Designing a minibinder against a fungal acyl carrier protein

The starting design is an 88-residue minibinder that lays its second and third helices against an acyl carrier protein from Agaricomycetes. All structures here are computed, and every verdict comes from a predicted interface, with no affinity measured.

Target: MSLFRFAARTSALSRAAWSVRSVPRAFVPRAGYASSSGLSKDSIQTRIFDVLKGYEKIDPTKVLTPTASFAKDLGLDSLDAVEVVMAVEEEFSIEIPDAEADAIQSVDQAVDYIAKTPEAH

Starting binder: YFERERDELMRMVKDSIGRIRRMIAEGAPYEEIRDEFVRLISEVKEWLARMRADLPEAAEQIDELQEEILQMLRQMRREVMAYWFANQ

The target offers a hydrophobic strip, Leu79, Val82 and Met86, bordered by acids: Asp77 and Asp80 at one end, Glu89 and Glu90 at the other, Asp98 and Asp102 alongside. The binder covers the strip with Phe37, Ile41 and Met81 and meets the acids with lysine and arginine. Each candidate is compared with the best design so far, the parent sequence.

1. We begin with Y30I/K45L/R78Y. In the binder, Tyr30 hydrogen-bonds to target Glu90, Lys45 forms salt bridges with target Asp77 and Asp80, and Arg78 pairs with target Asp98. Predicted binding is weaker, so the parent sequence stays. Ile30 loses contact, Leu45 only packs against target Asp77 and Leu79, and Tyr78 grazes target Glu95. Giving up these polar bonds together is the likely cost.

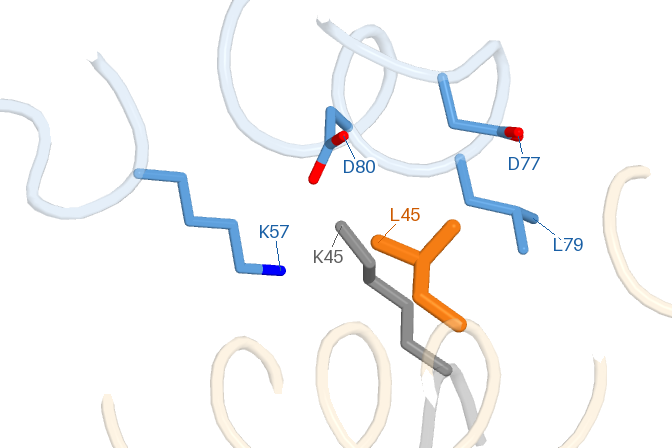
K45L, with the old side chain in gray, the new in orange, and target Lys57, Asp77, Leu79 and Asp80 in blue. Each close-up shows one of several predicted models, with close polar atoms joined by dashes; the text follows the consensus of the predictions, so the two can differ.

2. Next comes F37Y/R74K/W84F. The binder's Phe37 rests on target Val82 and Met86, Arg74 pairs with target Asp102, and Trp84 covers target Glu90 and Ser93. Predicted binding is about the same, and we keep the parent sequence. Tyr37 retains Met86, Phe84 retains Glu90 and Lys74 preserves the salt bridge, so these conservative replacements seem to keep what matters.

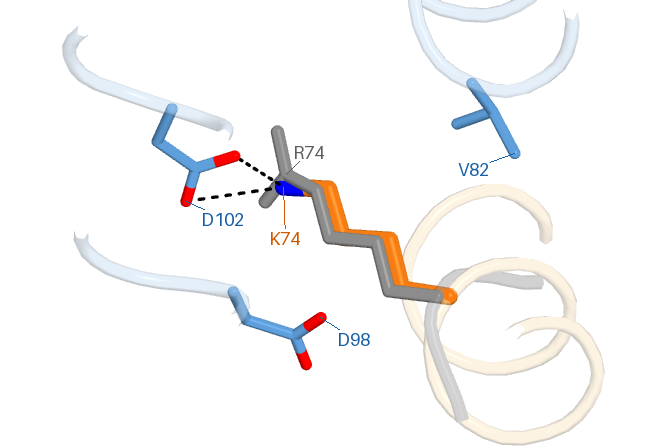
R74K beside target Val82, Asp98 and Asp102.

3. In L48M/V80G/F85Y, binder Leu48 and Val80 start out just brushing target Leu79 and Met86, while Phe85 lies on the target's Ser93–Glu95 loop. This candidate is predicted to bind more weakly and is dropped. Met48 and Gly80 make no steady contact, Tyr85 loses target Ile94, and binder Met81 slips off Met86. Glycine may loosen the third helix, though its effect is not isolated.

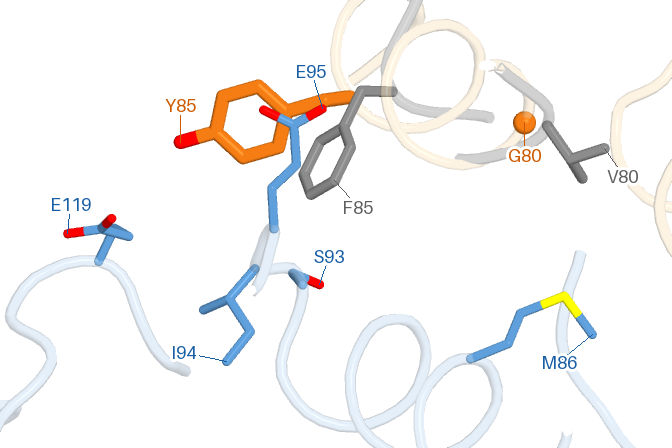
F85Y and V80G with target Met86, Ser93, Ile94, Glu95 and Glu119.

4. L73Q/R77E/M81Q alters the third helix. Binder Leu73 grazes target Leu79 and Val82; Arg77 lies across the strip and pairs with target Glu89 and Asp98; Met81 packs on target Met86, Glu89 and Glu90. Predicted binding is far weaker, and the replacements are discarded. Glu77 now faces Glu89 and Asp98 with their own charge, and Gln81 leaves Met86 for a hydrogen bond to the backbone of target Ile94. Repulsion and lost hydrophobic packing probably compound each other.

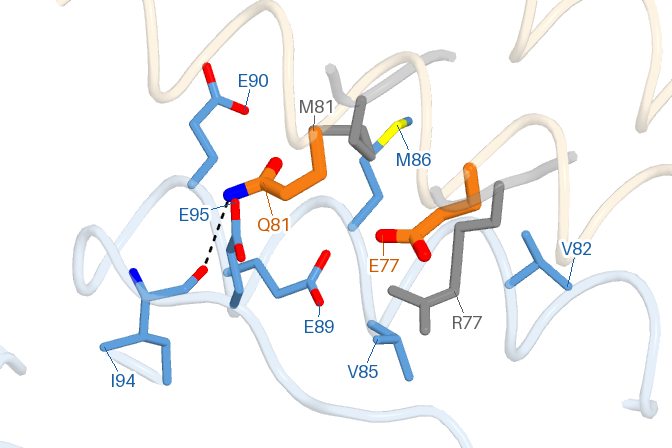
R77E and M81Q among target Val82, Val85, Met86, Glu89, Glu90, Ile94 and Glu95.

5. Now take I41M/Q66M/F85L. Binder Ile41 sits on target Leu79, Val82 and Glu83, Gln66 hydrogen-bonds to target Ser78, and Phe85 covers the Ser93 loop. Little changes in predicted binding, so the parent sequence stands. Met41 loses Leu79 and Met66 disengages, but binder Leu70 reaches Leu79, perhaps compensating. Leu85 touches the same loop residues as phenylalanine, suggesting that a ring is unnecessary there.

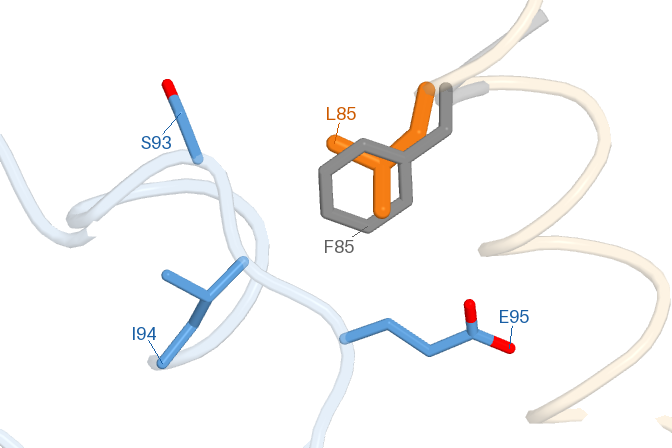
F85L at target Ser93, Ile94 and Glu95, with the old binder laid onto the new pose.

6. Y30H/V44A/R78N replaces binder residues that hydrogen-bond to target Glu90, pack against target Leu79 and pair with target Asp98, respectively. Predicted binding holds level, and nothing is carried forward. Ala44 withdraws from Leu79, but His30 keeps the bond to Glu90 and Asn78 hydrogen-bonds to Asp98. A neutral donor apparently can stand in for the charge at position 78.

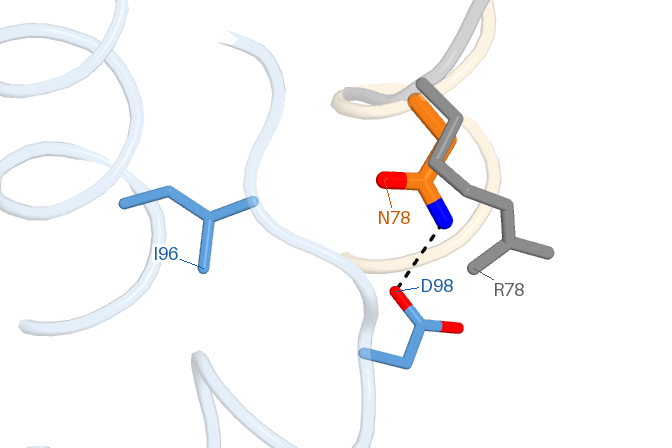
R78N near target Ile96 and Asp98.

7. The next candidate is V44T/K45Y/L48I. Binder Val44 touches target Leu79, Leu48 grazes it, and Lys45 bridges target Asp77 and Asp80. We see no real shift in predicted binding and retain the parent sequence. Thr44 and Ile48 behave like their predecessors, while Tyr45 packs on Asp77 and Leu79 without salt bridges. Those bridges can evidently be spared in this combination.

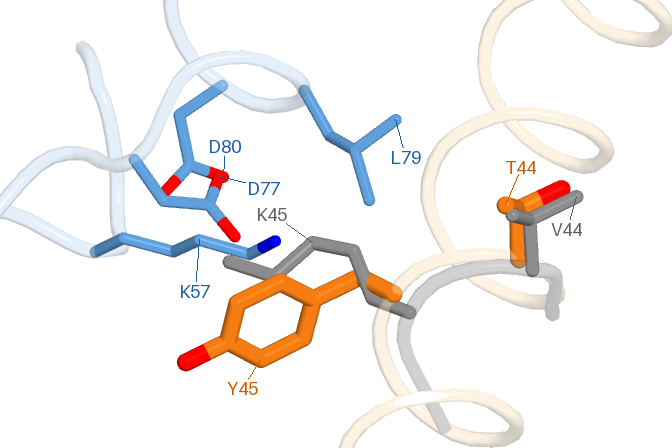
K45Y and V44T with target Lys57, Asp77, Leu79 and Asp80.

8. In R34E/L70Q/F85Y, binder Arg34 starts on target Met86 and paired with Glu90, Leu70 against target Ser78, and Phe85 on the Ser93 loop. The result is weaker predicted binding, and the candidate is set aside. Gln70 adds target Leu79, and Tyr85 hydrogen-bonds to the loop backbone. Glu34 finds target Arg5 but sits close to Glu90, a repulsion that may outweigh these gains.

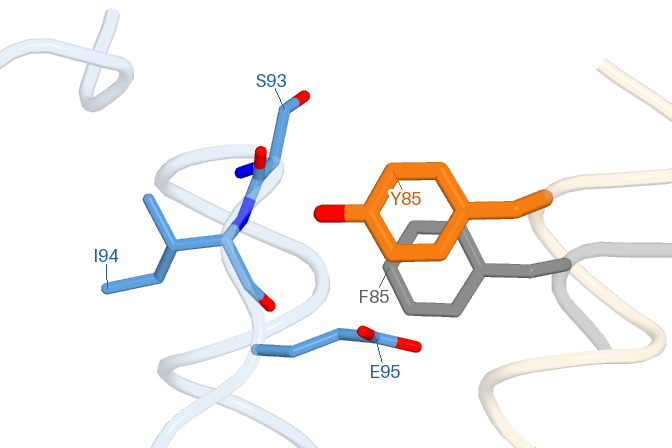
F85Y against target Ser93, Ile94 and Glu95.

9. R77K is a single replacement. Binder Arg77 packs on target Val82, Val85 and Met86, pairs with Glu89 and Asp98, and hydrogen-bonds to the Ile96 backbone. Predicted binding is stronger, and this becomes the parent sequence. Lys77 keeps just Val82, Met86 and the salt bridge to Glu89. The contacts do not explain the gain, though the slimmer side chain may fit more easily.

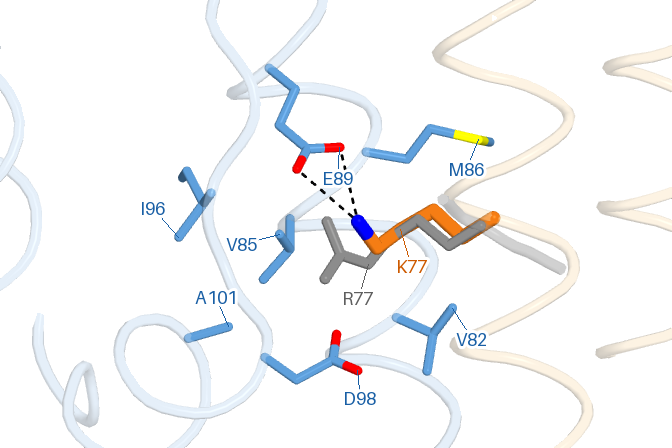
R77K among target Val82, Val85, Met86, Glu89, Ile96, Asp98 and Ala101.

10. From there we try R34K/K77E/F85Y. Binder Arg34 now only skims target Met86 and Glu90, Lys77 pairs with target Glu89, and Phe85 touches target Ser93 and Ile94. Binding comes out weaker in the prediction, so the parent sequence is unchanged. Lys34 gains a salt bridge to Glu90, and Tyr85 bonds to the loop backbone. Glu77 keeps its packing but puts a negative charge beside Glu89, again a likely liability.

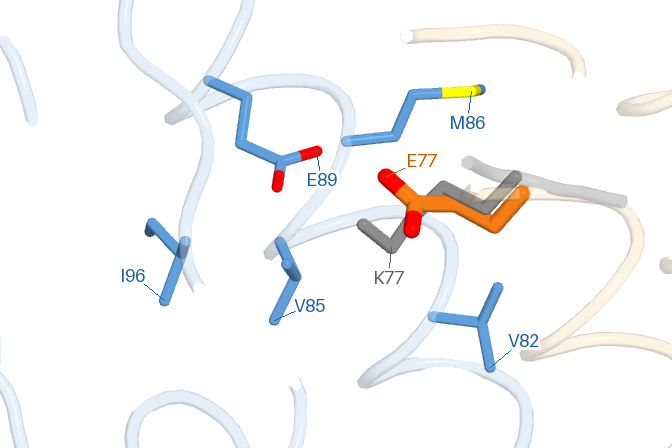
K77E with target Val82, Val85, Met86, Glu89 and Ile96.

11. Consider K45H/R78D/M81S. Binder Lys45 pairs with target Asp77 and Asp80, Arg78 with target Asp98, and Met81 covers target Met86, Glu89 and Glu90. Predicted binding becomes much weaker, and we discard the candidate. His45 still hydrogen-bonds to both aspartates, but Asp78 brings like charge to Asp98, and Ser81 trades its packing for a hydrogen bond to Glu89. Repulsion again coincides with losing the methionine, so their shares cannot be separated.

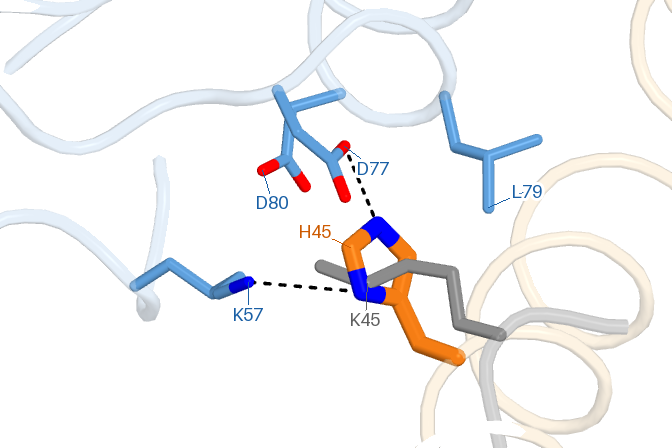
K45H beside target Lys57, Asp77, Leu79 and Asp80.

12. L73F enlarges a binder residue that scarcely reaches target Leu79 and Val82. Predicted binding is essentially unchanged, and the parent sequence remains. Phe73 packs on both, but binder Ile41 loses Val82, so the ring may merely redistribute the packing.

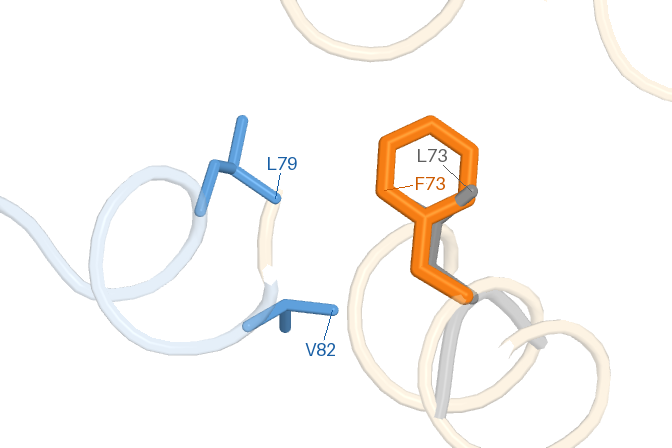
L73F next to target Leu79 and Val82.

13. W84F, on its own, shrinks the binder ring that covers target Glu90 and Ser93. Predicted binding is comparable, and the replacement is not adopted. Phe84 keeps only Glu90, which suggests that tryptophan's reach to Ser93 adds little.

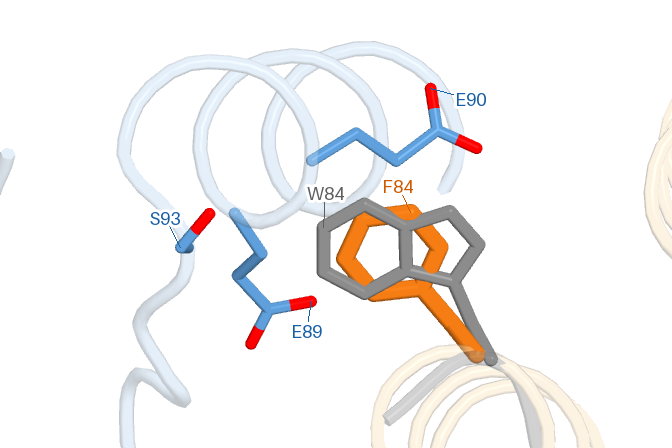
W84F with target Glu89, Glu90 and Ser93.

14. S42M replaces a binder serine in faint contact with target Lys57. The prediction shows about equal binding, leaving the parent sequence in place. Met42 finds no steady partner, and binder Lys45 loses its bridge to target Asp77 at no evident cost.

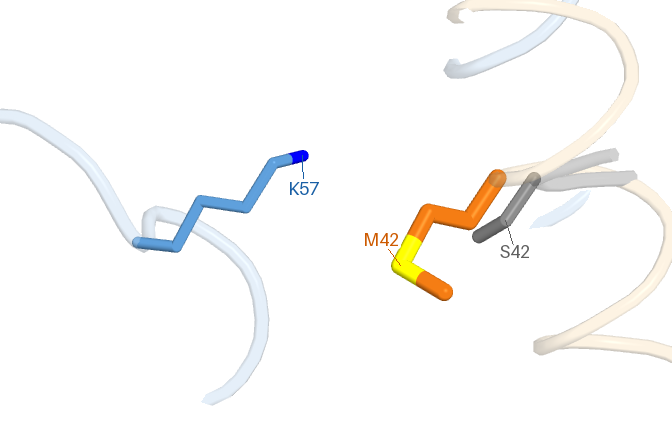
S42M near target Lys57.

15. We turn to D35A/W84F/F85L. Binder Asp35 has no steady target contact, Trp84 covers target Glu90 and Ser93, and Phe85 touches target Ser93 and Ile94. Stronger predicted binding makes this the new parent sequence. Ala35 stays clear of the target, Phe84 rests on Glu90, Leu85 lies on Ser93 and target Glu95, and binder Arg34 settles onto target Met86 and Glu90. W84F alone made no difference, so the gain may come from shedding an acid near an acidic target, from the loop packing, or from the combination.

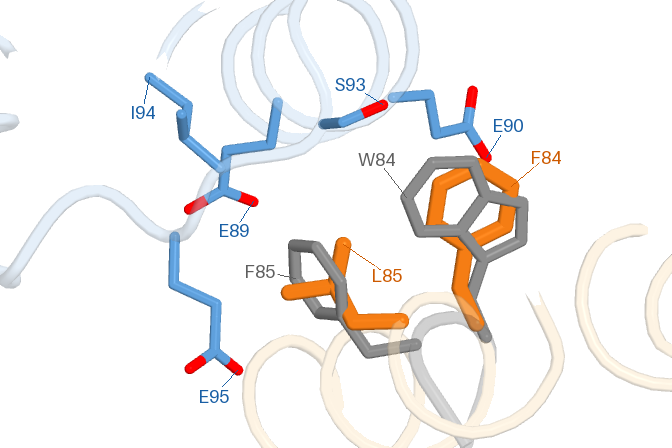
F85L and W84F with target Glu89, Glu90, Ser93, Ile94 and Glu95.

16. In I41F/K45F/R74K, binder Ile41 begins on target Leu79, Val82 and Glu83, Lys45 paired with target Asp77 and Asp80, and Arg74 with target Asp102. Predicted binding is far weaker; the parent sequence stays. Phe41 keeps its partners and Lys74 its bridge, but Phe45 hardly touches the target, and binder Phe37 and Val38 lose Val82 and Glu83. Since tyrosine at 45 and lysine at 74 were tolerated earlier, crowding by the two new rings is plausible.

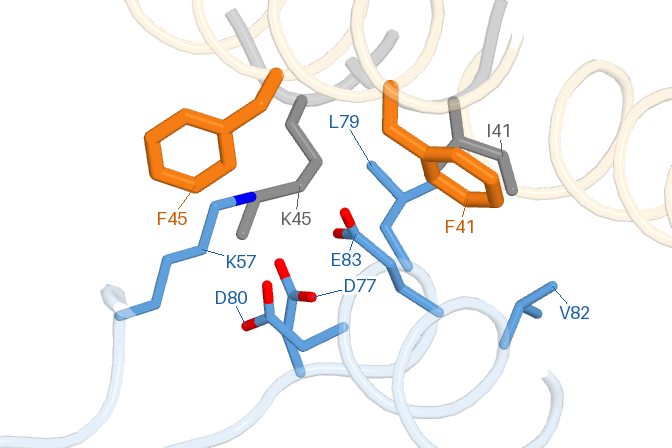
I41F and K45F with target Lys57, Asp77, Leu79, Asp80, Val82 and Glu83.

17. Y30M changes the binder tyrosine that packs against and hydrogen-bonds to target Glu90. Predicted binding hardly moves, and we keep the tyrosine. Met30 only grazes Glu90, so that hydrogen bond appears dispensable.

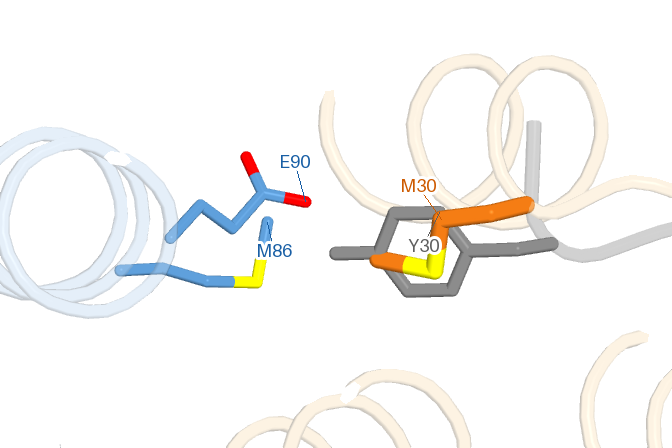
Y30M near target Met86 and Glu90.

18. Next is Y1G/L70R/L73F. Binder Tyr1 makes no steady target contact, Leu70 touches target Ser78, and Leu73 skims target Leu79 and Val82. The candidate is predicted to bind more strongly and takes over as the parent sequence. Gly1 stays out of contact, Phe73 packs on Leu79 and Val82, and Arg70 lies along Ser78 and Leu79 while pairing with target Asp102. Binder Arg74 also gains bonds to target Asp98. L73F alone had no clear effect, making the added charge an attractive explanation, though it is never tested separately.

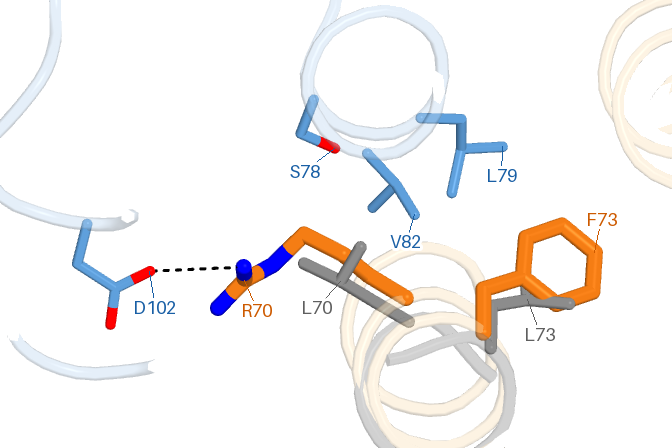
L70R and L73F with target Ser78, Leu79, Val82 and Asp102.

19. In S42L/K45I/F84A, binder Ser42 starts with a hydrogen bond to target Lys57, Lys45 with bridges to target Asp77 and Asp80, and Phe84 on target Glu90. Predicted binding is weaker, and the replacements are dropped. Leu42 and Ala84 lose contact, while Ile45 only packs on Asp77 and target Leu79. Loosening both ends of the interface probably adds up.

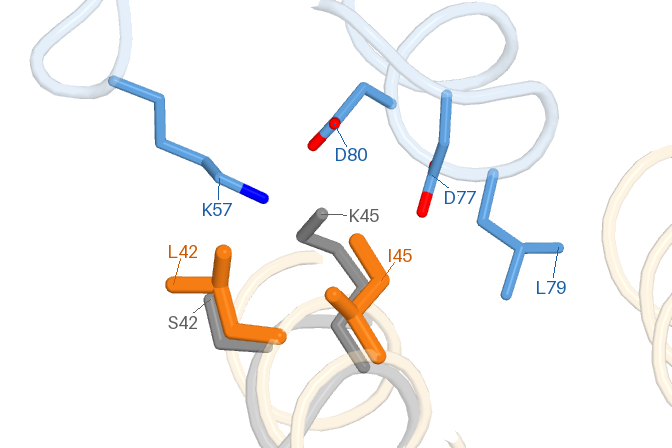
K45I and S42L with target Lys57, Asp77, Leu79 and Asp80.

The best design is candidate 18, which carries Y1G/D35A/L70R/L73F/R77K/W84F/F85L. Its modelled interface is confident, and its predicted binding is far stronger than the starting design's.

Final binder: GFERERDELMRMVKDSIGRIRRMIAEGAPYEEIRAEFVRLISEVKEWLARMRADLPEAAEQIDELQEEIRQMFRQMKREVMAYFLANQ

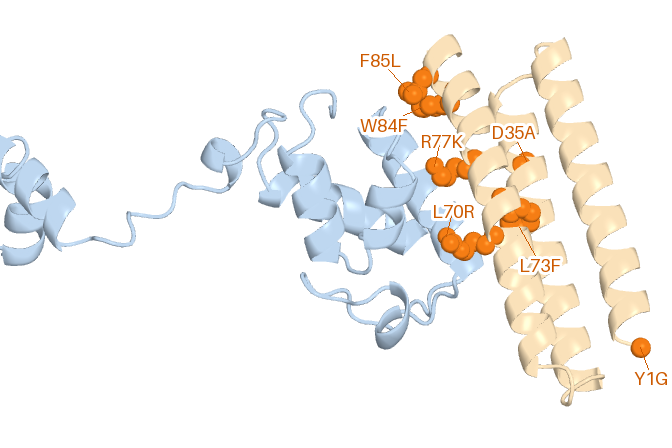
The final complex, with the target in pale blue, the binder in pale orange, and side chains that differ from the start as orange spheres.

So what does this target want? The predictions favor hydrophobic cover for its Leu79, Val82 and Met86, supplied by binder Phe37, Ile41, Phe73 and Met81. Around that they favor positive charge: binder Arg34 at target Glu90, Arg70 and Arg74 at Asp102, and Arg74 and Arg78 at Asp98. The clearest single preference is lysine over arginine at binder position 77, lying across the strip to reach target Glu89. Binder Lys45 suits target Asp77 and Asp80, though tyrosine was tolerated. Binder Phe84 and Leu85 suffice against target Glu90 and the Ser93 loop, and position 30 is forgiving.

The predictions argue most consistently against acids at binder positions 34, 77 and 78. They also disfavor polar replacements for Met81, paired rings at 41 and 45, and leucine or isoleucine at 45, and every candidate with Tyr85 fares worse. All these warnings come from combined replacements, so none is established for one position alone.